# Editing a nanobody against a Weissella viridescens glutaredoxin family protein

The starting design is a 121-residue nanobody that sits against a largely helical face of its target, a glutaredoxin family protein from Weissella viridescens.

Target sequence: MEVTVYSKNNCGKCSFVKNNLKQFGVDFKEINVDEDDKERAKLNAKGISSMPYVEYEGGSFTGVDIIGLKAIKELANDL

Starting nanobody: QVQLQESGGGLEQPGGSLRLSCATSGVTISKNVVGWYRQAPGKQRELVATFIEGSMIDYADFVEGRFTISRDNAKNTVYLQMNGLRPEDTAVYYCHAAIFSGGYTDIAIYWGQGTQVTVSS

Here is the predicted structure of the unmutated complex.
Amino acid sequence: MEVTVYSKNNCGKCSFVKNNLKQFGVDFKEINVDEDDKERAKLNAKGISSMPYVEYEGGSFTGVDIIGLKAIKELANDL
Amino acid sequence: QVQLQESGGGLEQPGGSLRLSCATSGVTISKNVVGWYRQAPGKQRELVATFIEGSMIDYADFVEGRFTISRDNAKNTVYLQMNGLRPEDTAVYYCHAAIFSGGYTDIAIYWGQGTQVTVSS
């Protein structure tokens, strides 16, 4: 399962999401948009300016979306 | 055990205001994820605003500063003050609580029955 977390510096919401994924045992790729102008521009072109932004095979969400987090947990349990 | 009861929905004009309340029991609202989702007809349930552990708050981008989440820990009640209402805010608003067990190894999500908010066009 491929999970990507877009984050920024000094982001408590980003830390909350990442800590939950770590506790679920879910590997994820992190892209810090404060360190990657090209990735920030790609997200802005999609209308995404709020971090965290999370992509996974079942969809995507911004912020601390508990429905999305539980969906990732359930996908990980299915293998 | 965990029970959530919403109130305060109704019919408003564009630009109007409503205050939603969620009476809770079986959850410590200062220590858990508690807040609001909404669901419009034909749409998926979407986050509006939520407390995250402690005092951290997350608002959906569409809120645009118009809604304010608050809570009264002594009354075990969470509120959503909704100002500047628009027709696209029309939805059933659900209170939710999420309890993380075993140090974040599972999430139990609880929902109220919902309260209808209708903003005339």

Numbering runs sequentially along each chain, with no antibody scheme. All structures and binding changes here are computed, and none has been confirmed by measurement.

In CDR2, the binder's I52, E53 and M56 cover the target patch formed by G12, K13, F16 and V64, while D58 makes a salt bridge with target K13. CDR3 stretches from target F16 and N20 across F24 to I66, L69, K70 and K73. The framework joins in, with Y37 hydrogen bonding to target D65 and the I66 backbone, D61 hydrogen bonding to target S50, and W111 resting on target I67.

Each trial edits the current lead, initially this design, and is judged against it. Edited residues are always the binder's.

## Trial 1: Y104H/D106N

In CDR3, Y104 rests on target Q23, and D106 grazes target F24 and K70. The prediction for Y104H/D106N is essentially unchanged binding, so the current lead stays. H104 still lies on Q23, and N106 brushes target K73. Neither the tyrosine nor the charge seems essential.

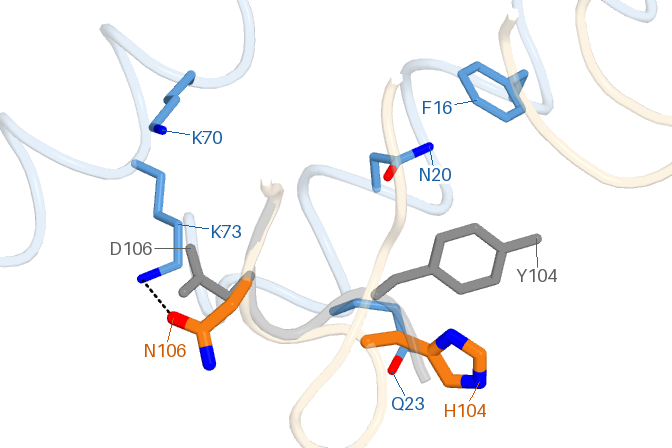
Y104H/D106N near target Q23, K70 and K73, with old side chains gray, new ones orange and target residues blue. Here and below, any dashes link polar atoms that lie close in one sampled model; a bond that most other predictions lack is treated as absent in the text.

## Trial 2: T105Y/I109W

T105 hydrogen bonds through its backbone to target K73, and I109 packs against target I66 and K70. The variant is predicted to bind more loosely and is dropped. Y105 keeps the backbone bond, and W109 even adds target I67. The contacts don't explain the loss, though the two large rings may fit awkwardly.

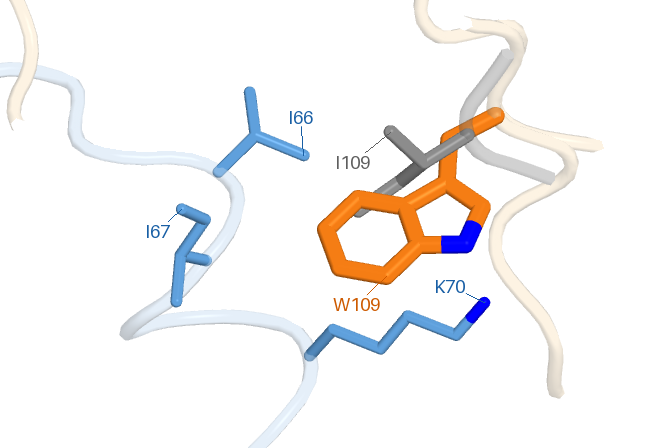
I109W beside target I66, I67 and K70.

## Trial 3: I52Q/Y104L/I107E

I52 lies against target K13, F16 and V64, and Y104 against Q23. I107 nestles among target F24, L69 and K70, with a backbone hydrogen bond to K70. These edits shift predicted binding sharply downward, leaving no reliable pose. Putting an amide and a carboxylate into two greasy patches is a plausible cause, since polar groups are costly to bury.

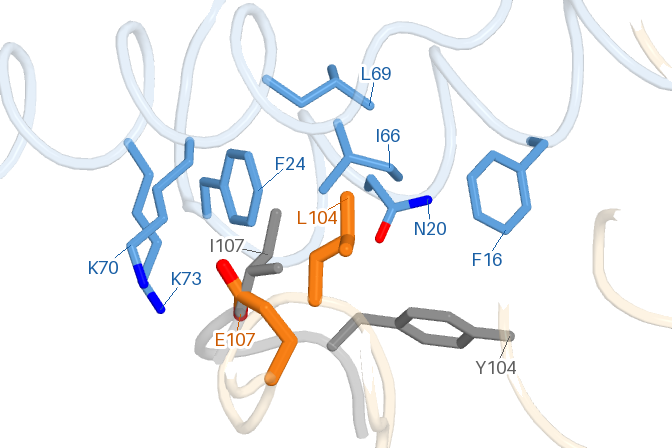
Y104L/I107E with target F24, L69, K70 and their neighbors.

## Trial 4: D58L/Y104Q

D58 pairs with target K13, touches G63 and hydrogen bonds to the V64 backbone, while Y104 leans on Q23. Once D58L/Y104Q is made, the modelled interaction is badly undermined, and the binder cannot be placed with confidence. Leucine can make neither of the aspartate's polar bonds, which makes it my main suspect.

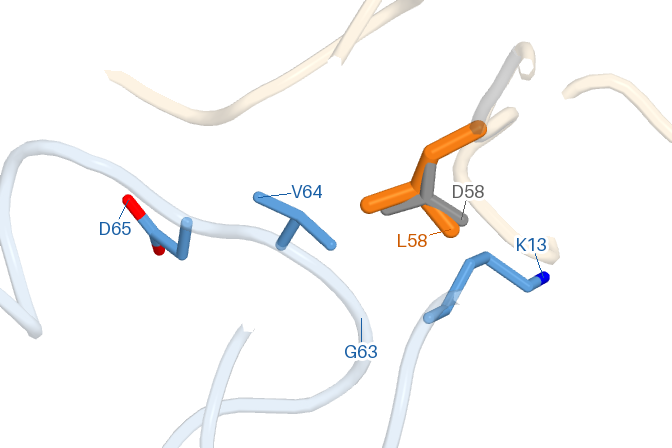
D58L, laid onto the current lead's pose, near target K13, G63, V64 and D65.

## Trial 5: D58M/T105Y

This pair changes D58, the partner of target K13 and V64, and T105, whose backbone bonds to target K73. The computed call is much weaker binding, with no dependable pose. T105Y still allowed a pose in trial 2, so the missing carboxylate is the likelier problem.

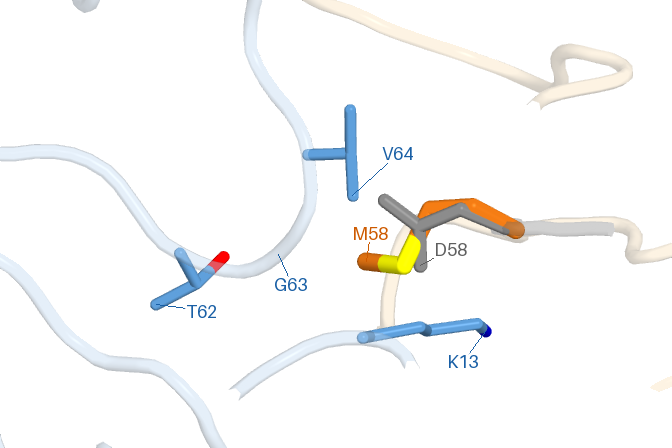
D58M beside target K13, T62, G63 and V64.

## Trial 6: G103A/I107W/I109K

G103 skims target Q23, I107 contacts target F24, L69 and K70, and I109 covers I66 and K70. The variant is expected to bind far more loosely, and its placement is uncertain. Tryptophan may be too large for the space at 107, and K109 would bring a positive charge next to target K70.

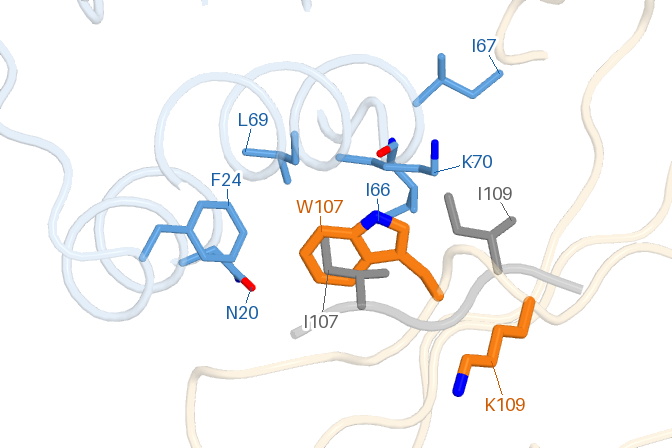
I107W/I109K among target F24, I66, I67, L69 and K70.

## Trial 7: Y104G/I107M

Y104 sits on target Q23, and I107 against target F24, L69 and K70. Together the edits shift predicted binding favorably, and this becomes the current lead.

M107 keeps the isoleucine's partners and its backbone bond to K70. G104 only grazes Q23 and F24, while the binder's V33 now reaches target F16. Glycine may let CDR3 relax, and unbranched methionine may adapt better to the patch, but their contributions cannot be separated.

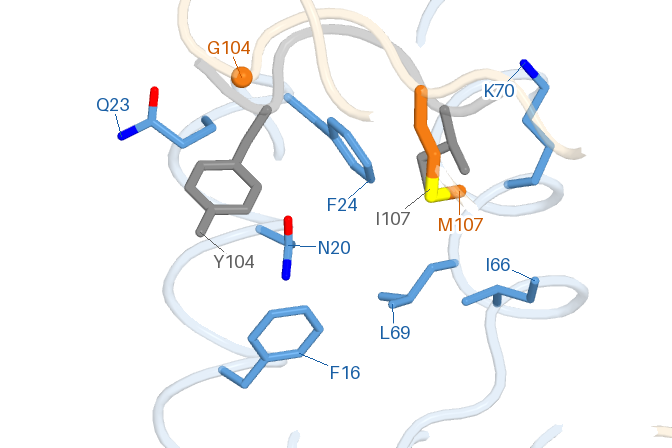
Y104G/I107M with target Q23, F24, L69 and K70.

## Trial 8: G103D/I109L

G103 has only a glancing contact with target Q23, whereas I109 packs against target I66 and K70. With both replaced, the modelled interaction is weakened. D103 finds no stable partner, and L109 keeps the same neighbors. The binder's V33 gains target I66 and its D106 forms a salt bridge with K70, so the contacts alone don't account for the decline.

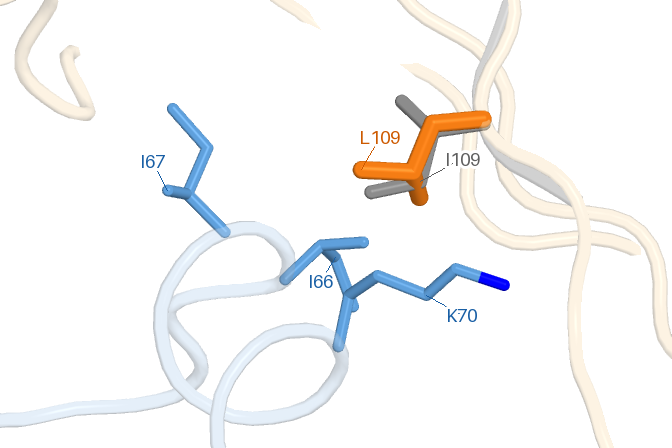
I109L against target I66, I67 and K70.

## Trial 9: F100L/G103A

In the current lead, F100 spans target F16, N20 and F24, and G103 brushes Q23. The prediction here is weaker binding. L100 holds only F16, while A103 still skims Q23. Leucine seems too small to cover what the ring did, although losing the glycine could contribute.

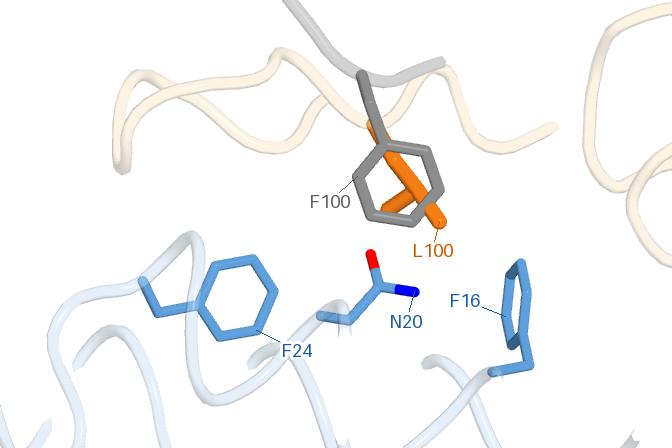
F100L with target F16, N20 and F24.

## Trial 10: I57V/G104A

Both residues are peripheral, with I57 of CDR2 grazing target K13 and G104 grazing target Q23 and F24. The variant is predicted to be a looser binder. V57 remains near K13, and A104 brushes only Q23. So small a change in contacts explains little, though the loop may prefer a backbone shape that glycine adopts more easily.

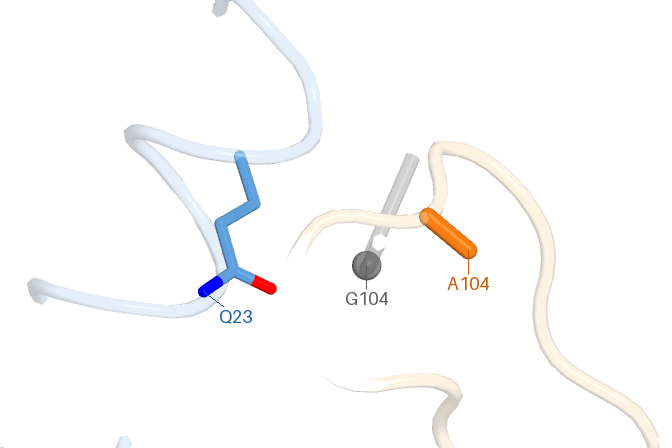
G104A next to target Q23.

## Trial 11: G103S/D106T

G103 lightly touches target Q23, and D106 does the same with target K73. These edits move predicted binding unfavorably. S103 and T106 keep the same faint contacts, so any cost may lie in the conformation of CDR3.

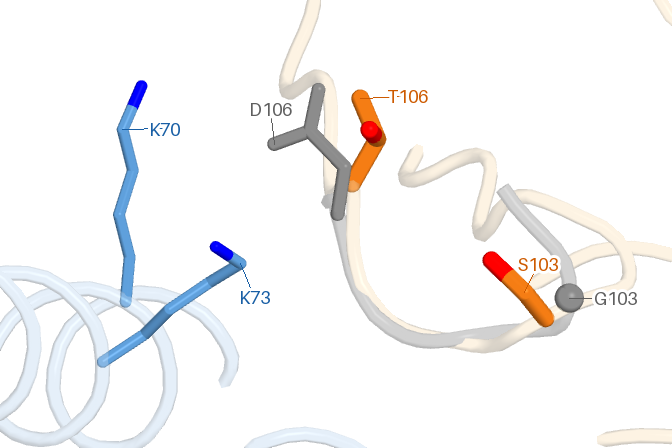
G103S/D106T with target K70 and K73.

## Trial 12: I52T/G104D/D106S

I52 packs against target K13, F16 and V64, while G104 skims Q23 and F24 and D106 skims K73. After these edits, the modelled interaction is greatly weakened. T52 loses K13, and D104 and S106 merely brush K73. A smaller, more polar residue at 52 probably covers its patch poorly, and the loop has also lost a glycine.

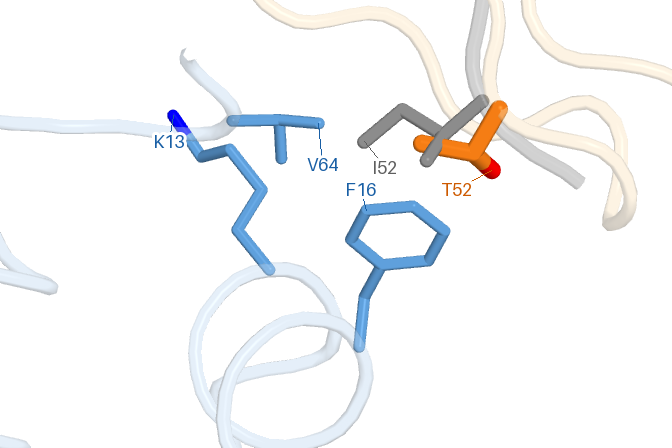
I52T beside target K13, F16 and V64.

## Trial 13: G104S/T105D/I109L

G104 and T105 hover near target Q23 and F24, T105 also near K73, and I109 lies on target I66 and K70. The computed call is a steep fall in binding. S104 hydrogen bonds to the Q23 backbone, D105 bonds through its backbone to K73, and L109 keeps its partners, but the binder's Y37 loses its packing on I66. New bonds at the rim may not make up for a disturbed center.

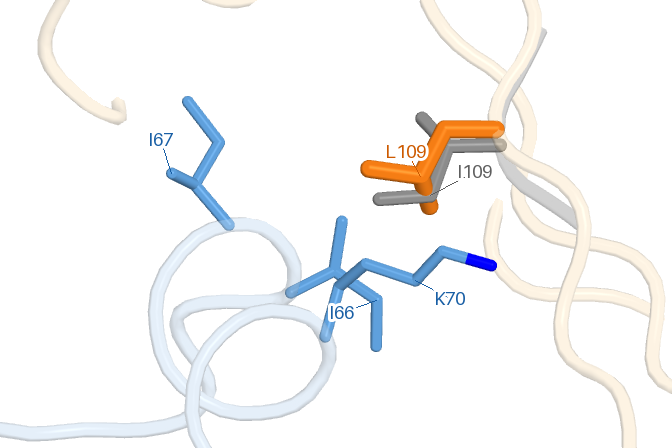
I109L with target I66, I67 and K70.

## Trial 14: A98F/F100W/G103S

A98 touches target I66, F100 spans target F16, N20 and F24, and G103 skims Q23. The variant is expected to bind much more loosely.

F98 adds F16 and N20. W100 hydrogen bonds to N20 and reaches Q23 but leaves F16, and S103 has no lasting contact. The binder's M107 moves onto target K73, losing F24, L69 and its backbone bond to K70. I read this as the extra bulk pushing CDR3 out of its seat.

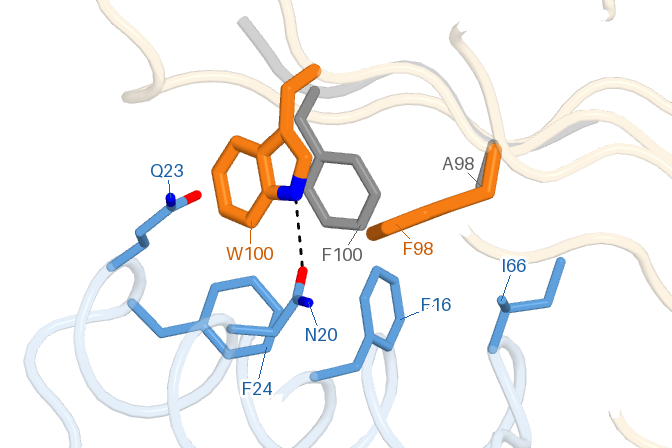
A98F/F100W among target F16, N20, Q23, F24 and I66.

## Trial 15: D58G/A98L/F100V

D58 bonds to target K13 and the V64 backbone, A98 touches I66, and F100 covers F16, N20 and F24. The edits shift predicted binding far downward, and no convincing pose emerges. Removing both the carboxylate and the ring probably weakens two separate parts of the interface.

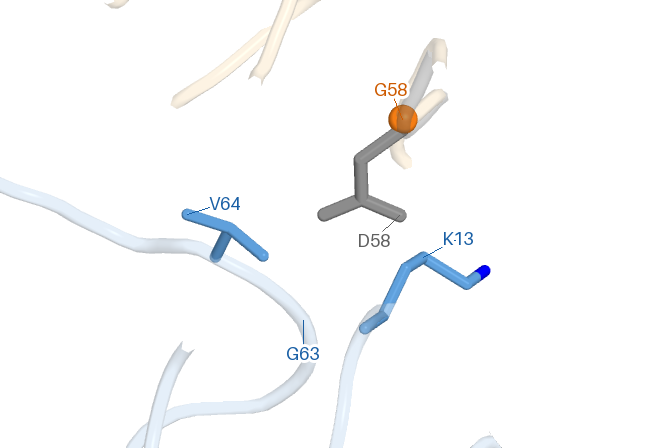
D58G, laid onto the current lead's pose, near target K13, G63 and V64.

## Trial 16: D58R/A98T/I109A

D58 is paired with target K13, while A98 and I109 share target I66, with I109 also on K70. Once these are replaced, the modelled interaction is severely undermined and the pose is unresolved. Arginine would be expected to repel K13, and alanine at 109 would leave I66 less covered.

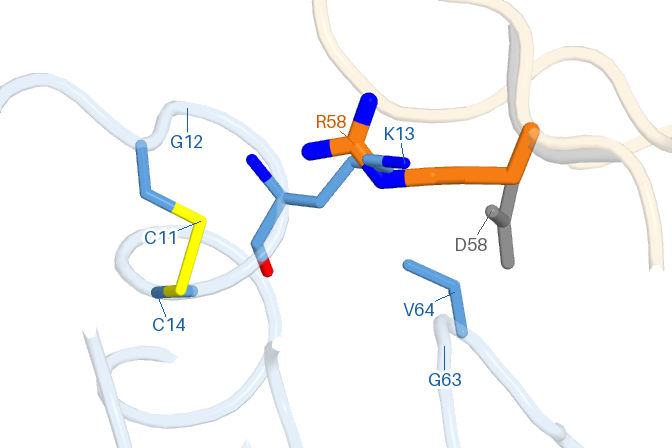
D58R, laid onto the current lead's pose, near target K13, C14, G63 and V64.

## Trial 17: K31T/E53P/T105S

K31 in CDR1 has no regular target partner, E53 rests on target F16, and T105 grazes Q23, F24 and K73. The prediction is stronger binding, and the variant becomes the current lead.

All three positions keep their contact pattern, so the reason is unclear. Proline may stiffen CDR2 and offer F16 a less polar neighbor than glutamate, but no edit is tested alone.

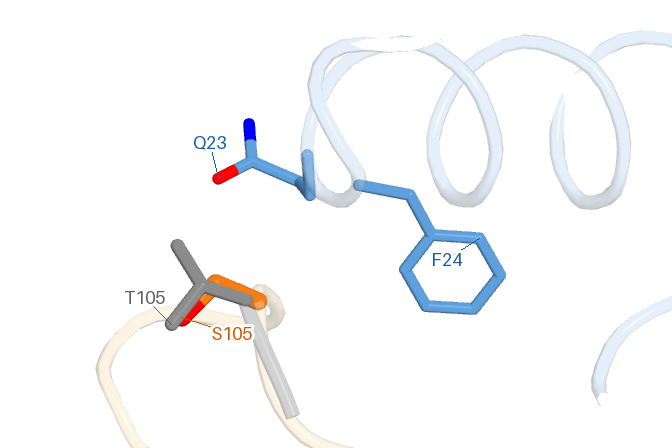
T105S near target Q23 and F24.

## Trial 18: D58L/M107F

D58 still bonds to target K13 and V64. M107 now packs against target F24, I66, L69 and K70, with its backbone bond to K70. The variant is predicted to bind far more loosely and has no trustworthy pose. As with every other replacement of D58, the lost polar bonds are a likely cause, and a rigid ring at 107 may add strain.

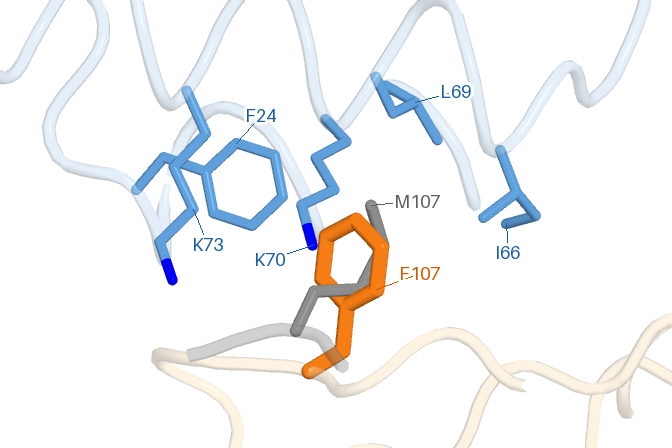
M107F among target F24, I66, L69, K70 and K73.

## Trial 19: I52F/F100Y

I52 contacts target K13, F16 and V64, and F100 contacts target F16, N20 and F24. This pair shifts predicted binding favorably and becomes the current lead.

F52 keeps all three partners and adds G12. Y100 gives up F16 but stays on N20 and F24 and hydrogen bonds to N20. Elsewhere, the binder's T50 and D58 gain packing on target V64, Y37 adds a hydrogen bond to the I67 backbone, and M56 loses K13. Fuller hydrophobic coverage at 52 and a well-placed hydroxyl at 100 could both help.

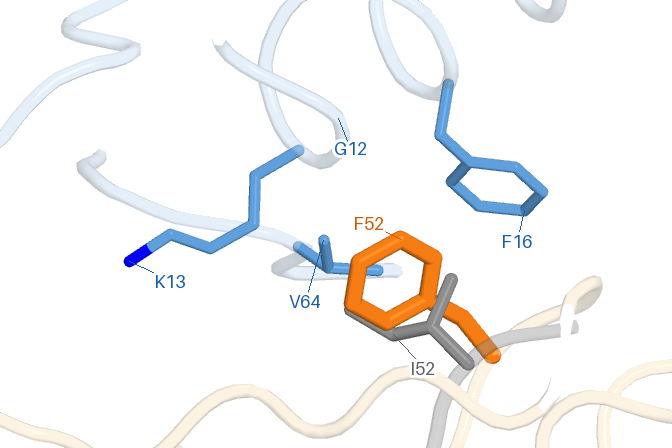
I52F against target G12, K13, F16 and V64.

## The final design

The best design overall carries K31T/I52F/E53P/F100Y/Y104G/T105S/I107M, accumulated in trials 7, 17 and 19. It is predicted to bind far better than the start, with a confidently modelled interface.

Final nanobody: QVQLQESGGGLEQPGGSLRLSCATSGVTISTNVVGWYRQAPGKQRELVATFFPGSMIDYADFVEGRFTISRDNAKNTVYLQMNGLRPEDTAVYYCHAAIYSGGGSDMAIYWGQGTQVTVSS

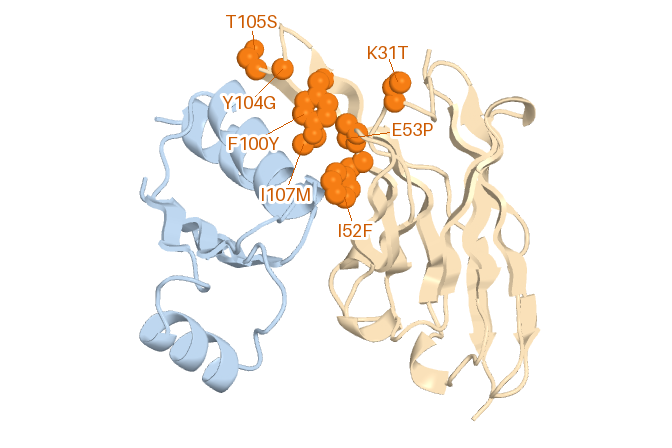
The final complex, with the target pale blue, the binder pale orange and side chains that differ from the start as orange spheres.

## What this target wants from a binder

Because the edits came in groups, these preferences are inferences. The predictions most consistently favor aspartate at binder position 58, engaging target K13 and the V64 backbone. Every variant with a hydrophobic residue, glycine or arginine there loses its pose. Nearby, they favor a large nonpolar residue at 52, with phenylalanine covering target G12, K13, F16 and V64, over glutamine or threonine.

In CDR3, they favor phenylalanine or tyrosine at 100, against target N20 and F24, and a flexible hydrophobic side chain such as methionine at 107, among F24, I66, L69 and K70. Variants with smaller aliphatics or tryptophan at 100, or with a ring or charge at 107, fare worse. Target I66 and I67 appear best served by the existing A98 and I109, along with the binder's Y37, H96 and W111.

At the rim, the predictions favor glycine at 103 and 104, perhaps for backbone freedom. They argue against adding bulk or polar groups to CDR3 simply to make more contacts, especially if that dislodges M107 or loosens Y37.